The starting design is a nanobody that sits against a largely helical patch of an ArsC family reductase from Burkholderiales, using all three CDR loops and part of its framework.

Target sequence: MLTLHGIPNCDTVKKARAWLAAQAPAAGVDVLFHDFRKQGVPPELLAQAGEALGWERLINRSGTTWRRLDEAERAAVTDAASATALMQAQPSVIRRPLVRWPDGRFSVGFDAADFAARLAR

Starting nanobody: EVQLVESGGGLVQPGGSLTLSCAASGFTFDDNLMAWYRQAPGKKRELVAGVYFGDDAFYMDSVKGRFTISRDNAKNSVYLQMNSLRAEDTAVYYCAAVLYRRDGPAYWGQGTLVTVSS

Here is the predicted structure of the unmutated complex.
């Protein structure tokens, strides 16, 4: 089971989902989508992904949501707990897609070559 | 009713070129991926190339640099330009529509045969 987390009308999420729809069946991998807007941001997901990747990699500092925070709000994000609070309050700050692979490893973002290597494992 | 109709297959010499076309009807080109697959004799059907609505494309390594996929959203058509053809490119080529909310391609064409032979 591969779980892809994100926001469904995000362009990168759509591309990743379509790529997986084309490639995952041949690898025998089922794909489940988790919609952060409709289903929320589970704290256990963020804890597991943060332990695997580092909480800093989960936040999209290049995106509009991060840039619209004031300086005090950005400065408050200093550890896993404060990062989790931000990501639950504003899910669009989370790097997307956030993927839990069948082997339990995590990735953020979409890169077709990286995804192909991970499906091959 | 969704229909995908391929054309442009045929016999060509090694090093030659062909352009495959796929005319789609019965659905709207939007957030889907359009793809070409091929099936050589005795082999499983494999992905060749895909193109997103916004014209971003990707290719399998075996065809990268030789094949170009494109789409014309106004005509609901998808094309595969195949250059520098090799004997191993011999296959039935299928157009497919891949909907991101589904497991695998949602719709398939009937296929068009490409034979690369001296």
């Amino acid at each position: 089971m591969l779980t892809l987390h994100g926001i469904p009308n995000c362009d990168t999420v759509k591309k990743a989902r379509a790529w997986l729809a084309a490639q995952a069946p041949a690898a025998g991998v089922d794909v489940l989508f988790h919609d952060f807007r409709k289903q929320g941001v589970p704290p256990e997901l963020l804890a597991q992904a943060g332990e695997a990747l580092g909480w800093e990699r989960l936040i999209n500092r290049s995106g509009t949501t991060w840039r619209r925070l004031d300086e005090a709000e950005r400065a408050a994000v200093t550890d896993a707990a404060s990062a989790t609070a931000l990501m639950q309050a504003q899910p669009s700050v989370i790097r997307r897609p956030l993927v839990r692979w069948p082997d339990g490893r995590f990735s953020v973002g979409f890169d077709a070559a990286d995804f192909a290597a991970r499906l091959a494992r | 009713e969704v229909q995908l109709v391929e054309s442009g297959g045929g016999l060509v010499q090694p090093g030659g070129s062909l352009t495959l076309s796929c005319a789609a009807s019965g659905f709207t080109f939007d957030d889907n991926l359009m793809a070409w697959y091929r099936q050589a004799p005795g082999k499983k059907r494999e992905l060749v190339a895909g193109v997103y609505f916004g014209d971003d494309a990707f290719y399998m390594d075996s065809v990268k640099g030789r094949f170009t996929i494109s789409r014309d959203n106004a005509k609901n058509s998808v094309y595969l330009q195949m250059n520098s053809l090799r004997a191993e490119d011999t296959a039935v080529y299928y157009c497919a529509a891949v909907l991101y909310r589904r497991d695998g391609p949602a719709y398939w064409g009937q296929g068009t045969l490409v034979t690369v032979s001296s």

Residues are numbered sequentially along each chain, not by an antibody scheme. In CDR1, Asp31 forms a salt bridge with target Lys14, and Leu33 rests on target Ala18. In CDR2, Tyr52 and Asp56 engage target Lys15, while Phe58 lies against target Trp19. In CDR3, Val98 covers target Ala21 and Ala22, Tyr100 meets target Arg17 and Ala18, and Gly104 shares a backbone hydrogen bond with target Ala21. Framework residues Tyr37 and Leu47 reach target Ala22 and Gln23, respectively. All structures and binding outcomes here are computed predictions, not measurements.

## Round 1

What does p.Gly54Asp do in CDR2?

Predicted affinity increases. The glycine has no lasting contact with the target, whereas the aspartate forms a salt bridge with target Lys15. A second negative charge beside this lysine probably explains the gain, and the substitution is carried forward.

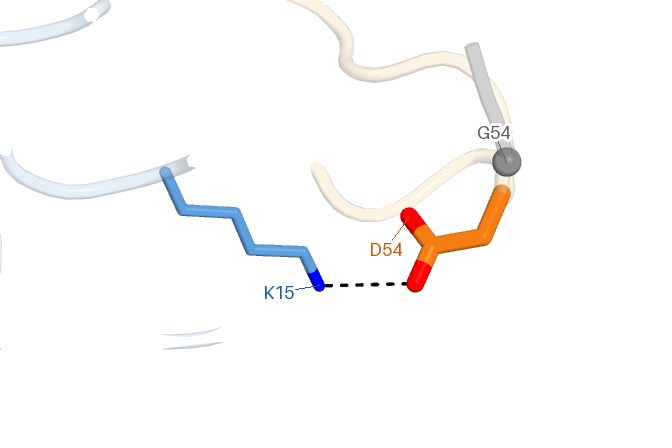
The p.Gly54Asp site beside target Lys15, with the old residue in gray, the new side chain in orange and target residues in blue. These views use one predicted model apiece and draw its polar contacts as dashes; the text counts only contacts that most of the models share.

## Round 2

How does p.Asp31Asn/p.Phe58Tyr, spanning CDR1 and CDR2, compare with the best design so far?

It is far less likely to bind, by the model, and is dropped. Asparagine removes the charge that pairs with target Lys14, and tyrosine adds a hydroxyl to the ring against target Trp19. The variant cannot be placed reliably, and the two effects cannot be separated here.

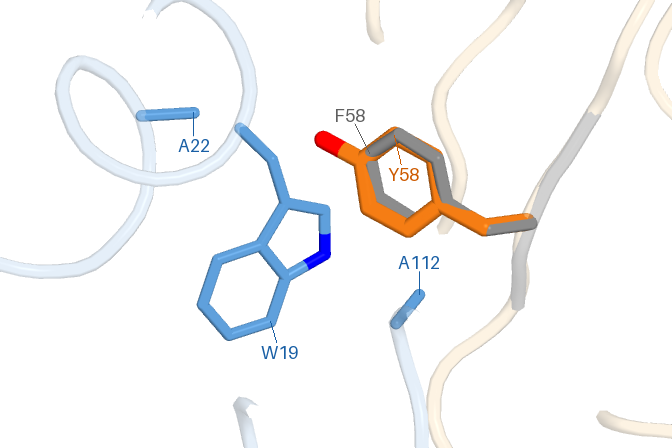
The p.Phe58Tyr site with target Trp19, Ala22 and Ala112, the variant overlaid on the earlier design's pose.

## Round 3

What follows from p.Tyr100Pro/p.Pro105Gln in CDR3?

Predicted affinity decreases sharply. Beforehand, Tyr100 lies across target Lys14, Arg17 and Ala18, and Pro105 grazes target Ala21; afterward, no dependable arrangement emerges. Losing the aromatic ring or reshaping the loop by relocating a proline could be responsible. Neither substitution is kept.

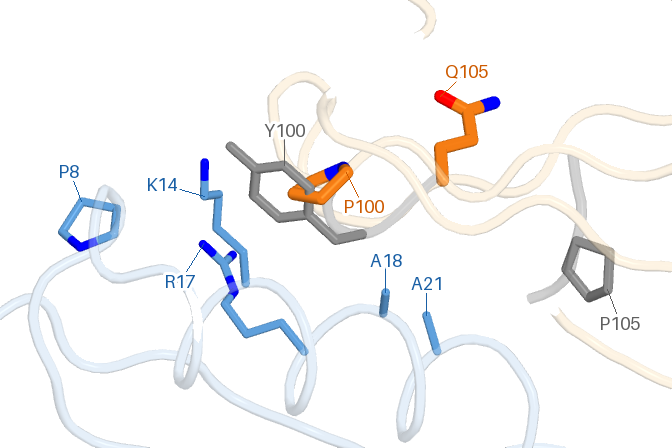
The p.Tyr100Pro/p.Pro105Gln sites with target Pro8, Lys14, Arg17, Ala18 and Ala21.

## Round 4

Does a larger ring in CDR2, p.Phe53Trp, make a difference?

Predicted affinity is much higher. Phenylalanine makes no consistent contact, but tryptophan lies against target Lys14 and Lys15. Lysine has a long hydrocarbon stem beneath its charge, which plausibly suits the broad indole ring. Trp53 joins Asp54 in the best design so far.

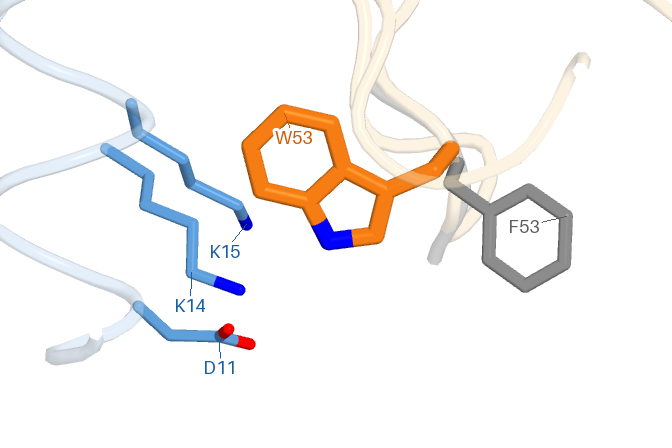
The p.Phe53Trp site with target Asp11, Lys14 and Lys15.

## Round 5

What happens when p.Asp54Arg reverses a charge in CDR2?

The substitution is predicted to be harmful. The salt bridge to target Lys15 disappears, and arginine finds no stable partner. Since aspartate outperforms both glycine and arginine, negative charge appears to be what counts here. Asp54 stays.

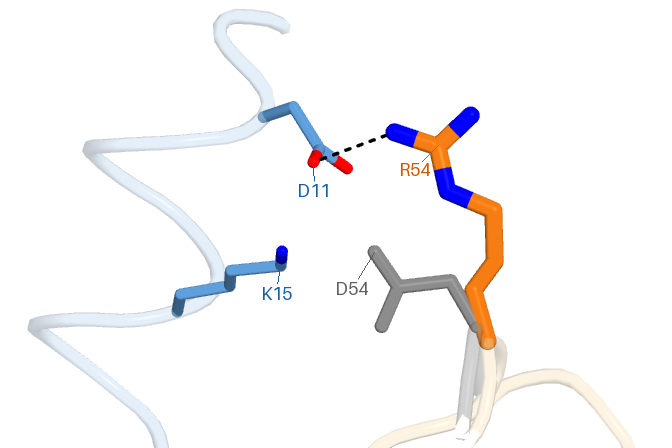
The p.Asp54Arg site with target Asp11 and Lys15.

## Round 6

How does the design respond to p.Asp103Leu in CDR3?

By the model, it becomes much less likely to bind, so Asp103 is retained. The aspartate only brushes target Val31, and the leucine variant has no trustworthy placement. So faint a contact does not explain the loss; an effect on loop shape is one possibility.

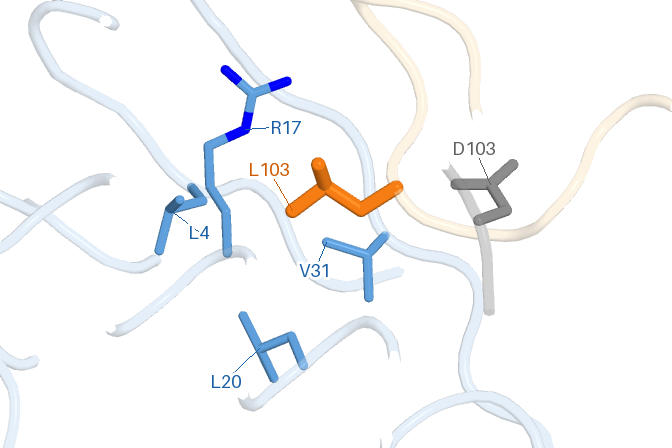
The p.Asp103Leu site with target Leu4, Arg17, Leu20 and Val31.

## Round 7

What comes of adding a side chain to CDR3 with p.Gly104Tyr?

Predicted affinity is about the same. Tyrosine, like glycine, merely skims target Ala21 and Pro25, so its ring seems to find little to cover. Binder Tyr100 gains a backbone hydrogen bond to target Arg17 without evident benefit, and the substitution is not adopted.

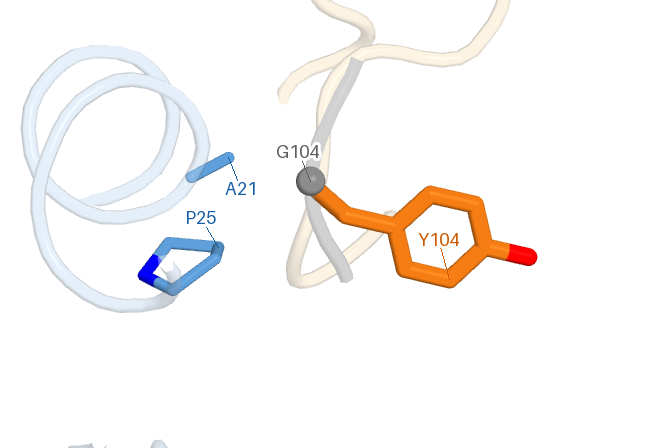
The p.Gly104Tyr site with target Ala21 and Pro25.

## Round 8

What if p.Asp31Tyr/p.Asp103Met replaces acidic residues in CDR1 and CDR3?

Predicted affinity is far lower, and the pair is discarded. The aspartates provide a salt bridge to target Lys14 and a glancing contact with target Val31, respectively; with both replaced, the binding geometry is uncertain. Round 6 casts suspicion on losing Asp103, although the bulky tyrosine may also contribute.

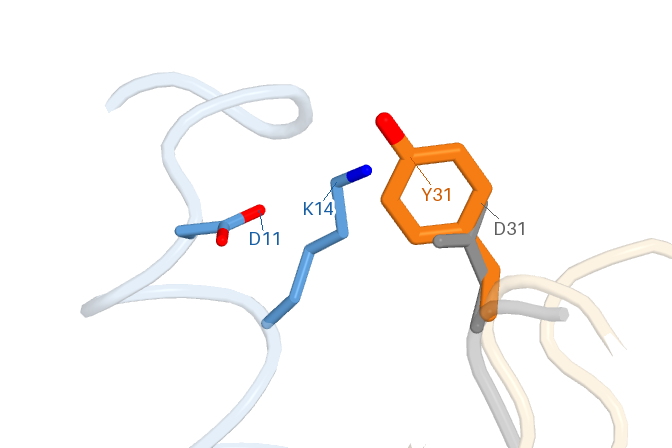
The p.Asp31Tyr site with target Asp11 and Lys14, the variant overlaid on the earlier design's pose.

## Round 9

How does p.Tyr52Ile fare in CDR2?

Predicted affinity decreases. Tyrosine lies along target Lys15 and hydrogen-bonds to its backbone. Isoleucine still touches that lysine and reaches target Phe110, but the hydrogen bond goes, as does the salt bridge from binder Asp56. New contacts from Trp53 to target Ala18 and from Phe58 to target Gln23 apparently fail to compensate, and isoleucine is set aside.

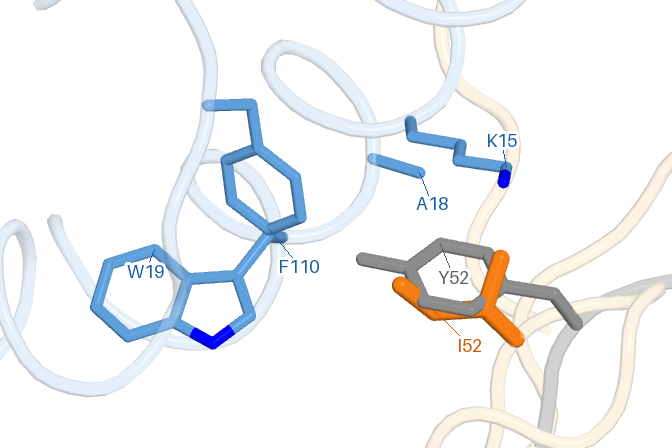
The p.Tyr52Ile site with target Lys15, Ala18, Trp19 and Phe110.

## Round 10

What is the effect of p.Asp31Ser in CDR1?

It is predicted to be harmless, though it brings no gain and is not kept. Serine gives up the salt bridge with target Lys14 and makes no regular contact in its place. That bridge therefore seems dispensable, and its loss alone is unlikely to explain rounds 2 and 8.

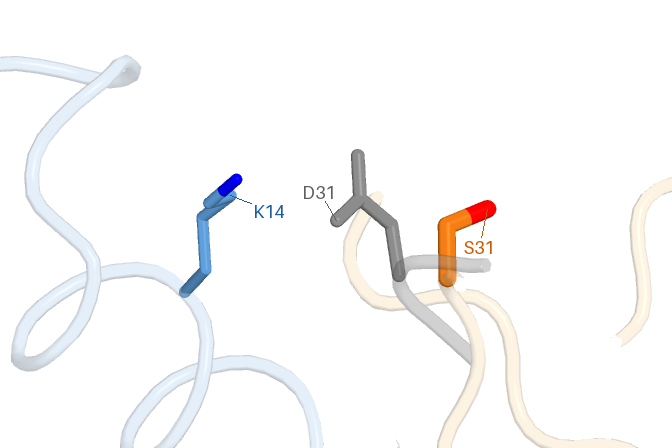
The p.Asp31Ser site with target Lys14.

## Round 11

Where does p.Pro105Met in CDR3 leave the design?

It is much less likely to bind, according to the model. Proline has only a marginal contact with target Ala21 and methionine has none that persists, but binder Val98 also loses its hold on target Ala21 and Ala22. The rigid proline may act indirectly by positioning the loop, and it remains.

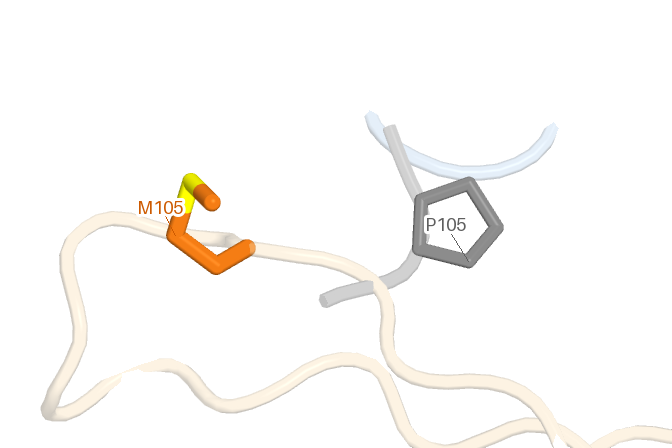
The p.Pro105Met site, with the old binder overlaid on the new pose and no target residue near enough to draw.

## Round 12

What does a positive charge in CDR3, from p.Val98Lys, bring?

Predicted affinity decreases greatly. Valine fits against target Ala18, Ala21 and Ala22, while the lysine variant cannot be positioned with confidence. These alanines offer a nonpolar surface with no countercharge, probably a poor setting for a long, charged side chain. Val98 is retained.

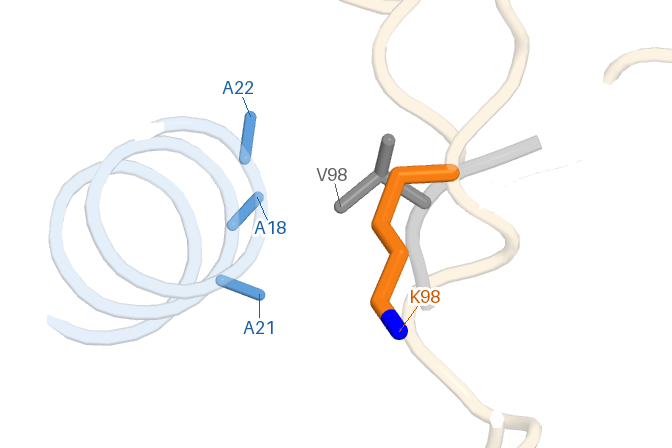
The p.Val98Lys site with target Ala18, Ala21 and Ala22.

## Round 13

How does p.Tyr52Phe/p.Leu99Gly, in CDR2 and CDR3, turn out?

The design is more likely to bind, by the model. Phe52 lacks the hydroxyl that bonds to the backbone of target Lys15, but it stays against that residue and adds target Trp19 and Phe110. Binder Phe58 also gains target Ala112. Leu99 grazes target Ala21, and Gly99 is similarly peripheral, near target Ala18 and Ala21.

Better aromatic packing is a plausible cause, although this round cannot assign the credit to either substitution. Both enter the best design so far.

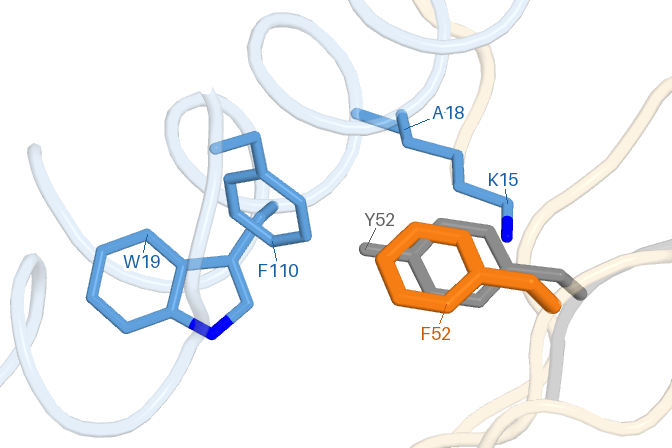
The p.Tyr52Phe site with target Lys15, Ala18, Trp19 and Phe110.

## Round 14

What happens when p.Trp53Phe restores a starting residue in CDR2?

Predicted affinity is lower. Tryptophan now hydrogen-bonds to target Asp11 and covers target Lys14, Lys15 and Ala18. Phenylalanine has no ring NH to donate and meets only target Asp11 and Lys15. A close approach of like charges between binder Asp54 and target Asp11 disappears, but the indole's contacts seem to matter more. Trp53 stays.

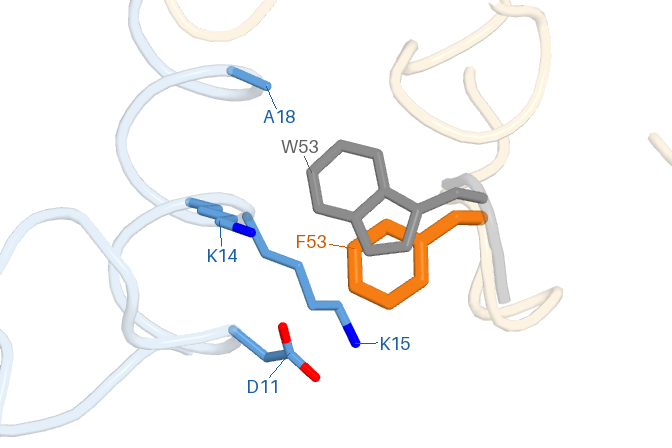
The p.Trp53Phe site with target Asp11, Lys14, Lys15 and Ala18.

## Round 15

What results from p.Phe58Tyr/p.Gly104Lys in CDR2 and CDR3?

The pair is predicted to be very harmful and is left behind. Phe58 rests against target Trp19 and Ala112, whereas Tyr58 meets target Ala18 instead. Lys104 loses the glycine's light contacts with target Ala21 and Pro25. Tyr58 also appears in round 2, suggesting that its hydroxyl suits this nonpolar site poorly, but neither round tests it alone.

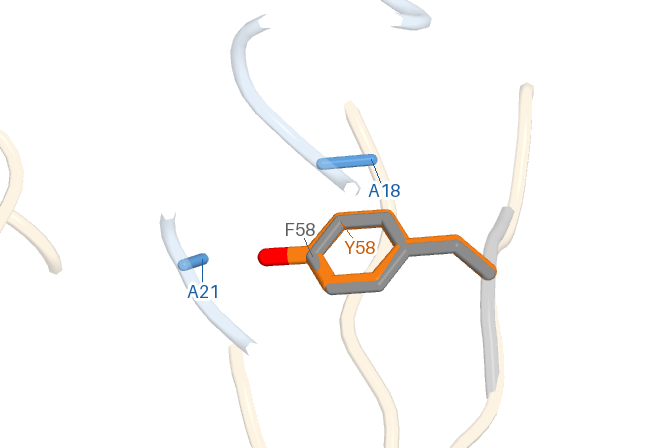
The p.Phe58Tyr site with target Ala18 and Ala21, the old binder overlaid on the new pose.

## Round 16

Does exchanging rings in CDR3 with p.Tyr100His matter?

Predicted affinity is essentially unchanged. Histidine preserves both the contact with target Lys14 and the backbone hydrogen bond to target Arg17, and it adds target Ala18. Meanwhile, binder Arg101 comes near the like charge of target Arg17, possibly offsetting any gain. The best design so far keeps Tyr100.

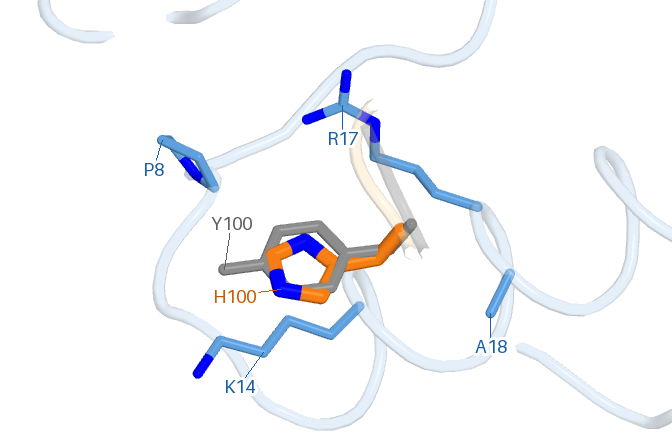
The p.Tyr100His site with target Pro8, Lys14, Arg17 and Ala18.

## Round 17

What if p.Phe52Tyr/p.Trp53Phe returns two CDR2 neighbors to their starting residues?

Predicted affinity decreases steeply, and the pair is rejected. Tyr52 regains its hydrogen bond to the backbone of target Lys15 but leaves target Trp19 and Phe110, while Phe53 keeps none of the tryptophan's contacts. Binder Phe58 loses target Ala112, and Tyr100 loses target Lys14, although Asp54 is no longer close to target Asp11. The drop exceeds that for p.Trp53Phe alone, suggesting that Phe52 contributes too.

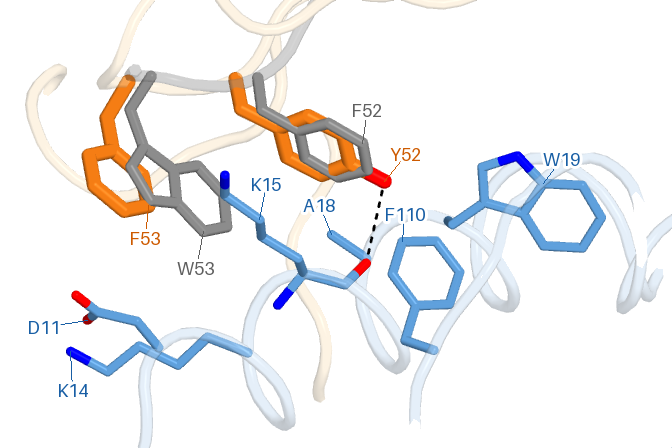
The p.Phe52Tyr/p.Trp53Phe sites with target Asp11, Lys14, Lys15, Ala18, Trp19 and Phe110.

## What the predictions favor

The best design overall carries p.Tyr52Phe/p.Phe53Trp/p.Gly54Asp/p.Leu99Gly. Its predicted affinity is far higher than that of the starting design, and its interface is modelled with confidence.

Final nanobody: EVQLVESGGGLVQPGGSLTLSCAASGFTFDDNLMAWYRQAPGKKRELVAGVFWDDDAFYMDSVKGRFTISRDNAKNSVYLQMNSLRAEDTAVYYCAAVGYRRDGPAYWGQGTLVTVSS

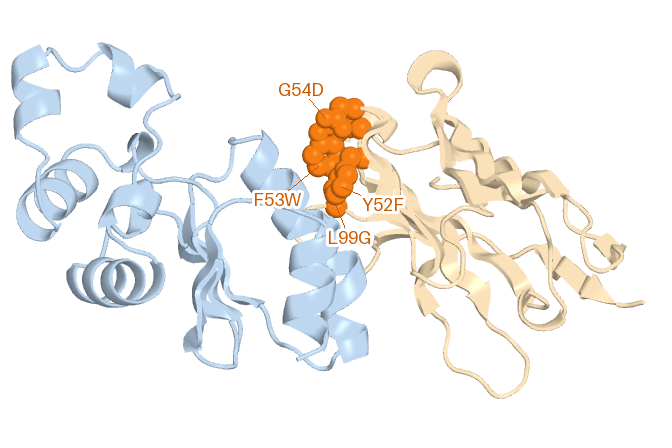
The whole final complex, with the target in pale blue, the binder in pale orange and side chains that differ from the start as orange spheres.

The predictions favor a CDR2 that combines acidic and aromatic side chains. Asp54 and Asp56 pair with target Lys15, and Trp53 covers target Lys14, Lys15 and Ala18 while bonding to target Asp11. Phe52 and Phe58 present nonpolar rings to the patch formed by target Trp19, Phe110 and Ala112.

Along the helix, compact hydrophobic residues, Leu33 and Val98, suit the target's alanines, and framework Tyr37 bonds to the backbone of target Ala22. Binder position 100 accepts tyrosine or histidine, position 31 tolerates serine, and position 104 tolerates tyrosine. The separate contribution of Gly99 is unknown.

In the binder, the predictions argue against a positive charge at 54 or 98, a smaller ring at 53, isoleucine at 52 and, less certainly, tyrosine at 52 or 58. They also favor leaving Asp103 and Pro105 in place: both make little contact with the target, yet the replacements tried sharply lower predicted affinity.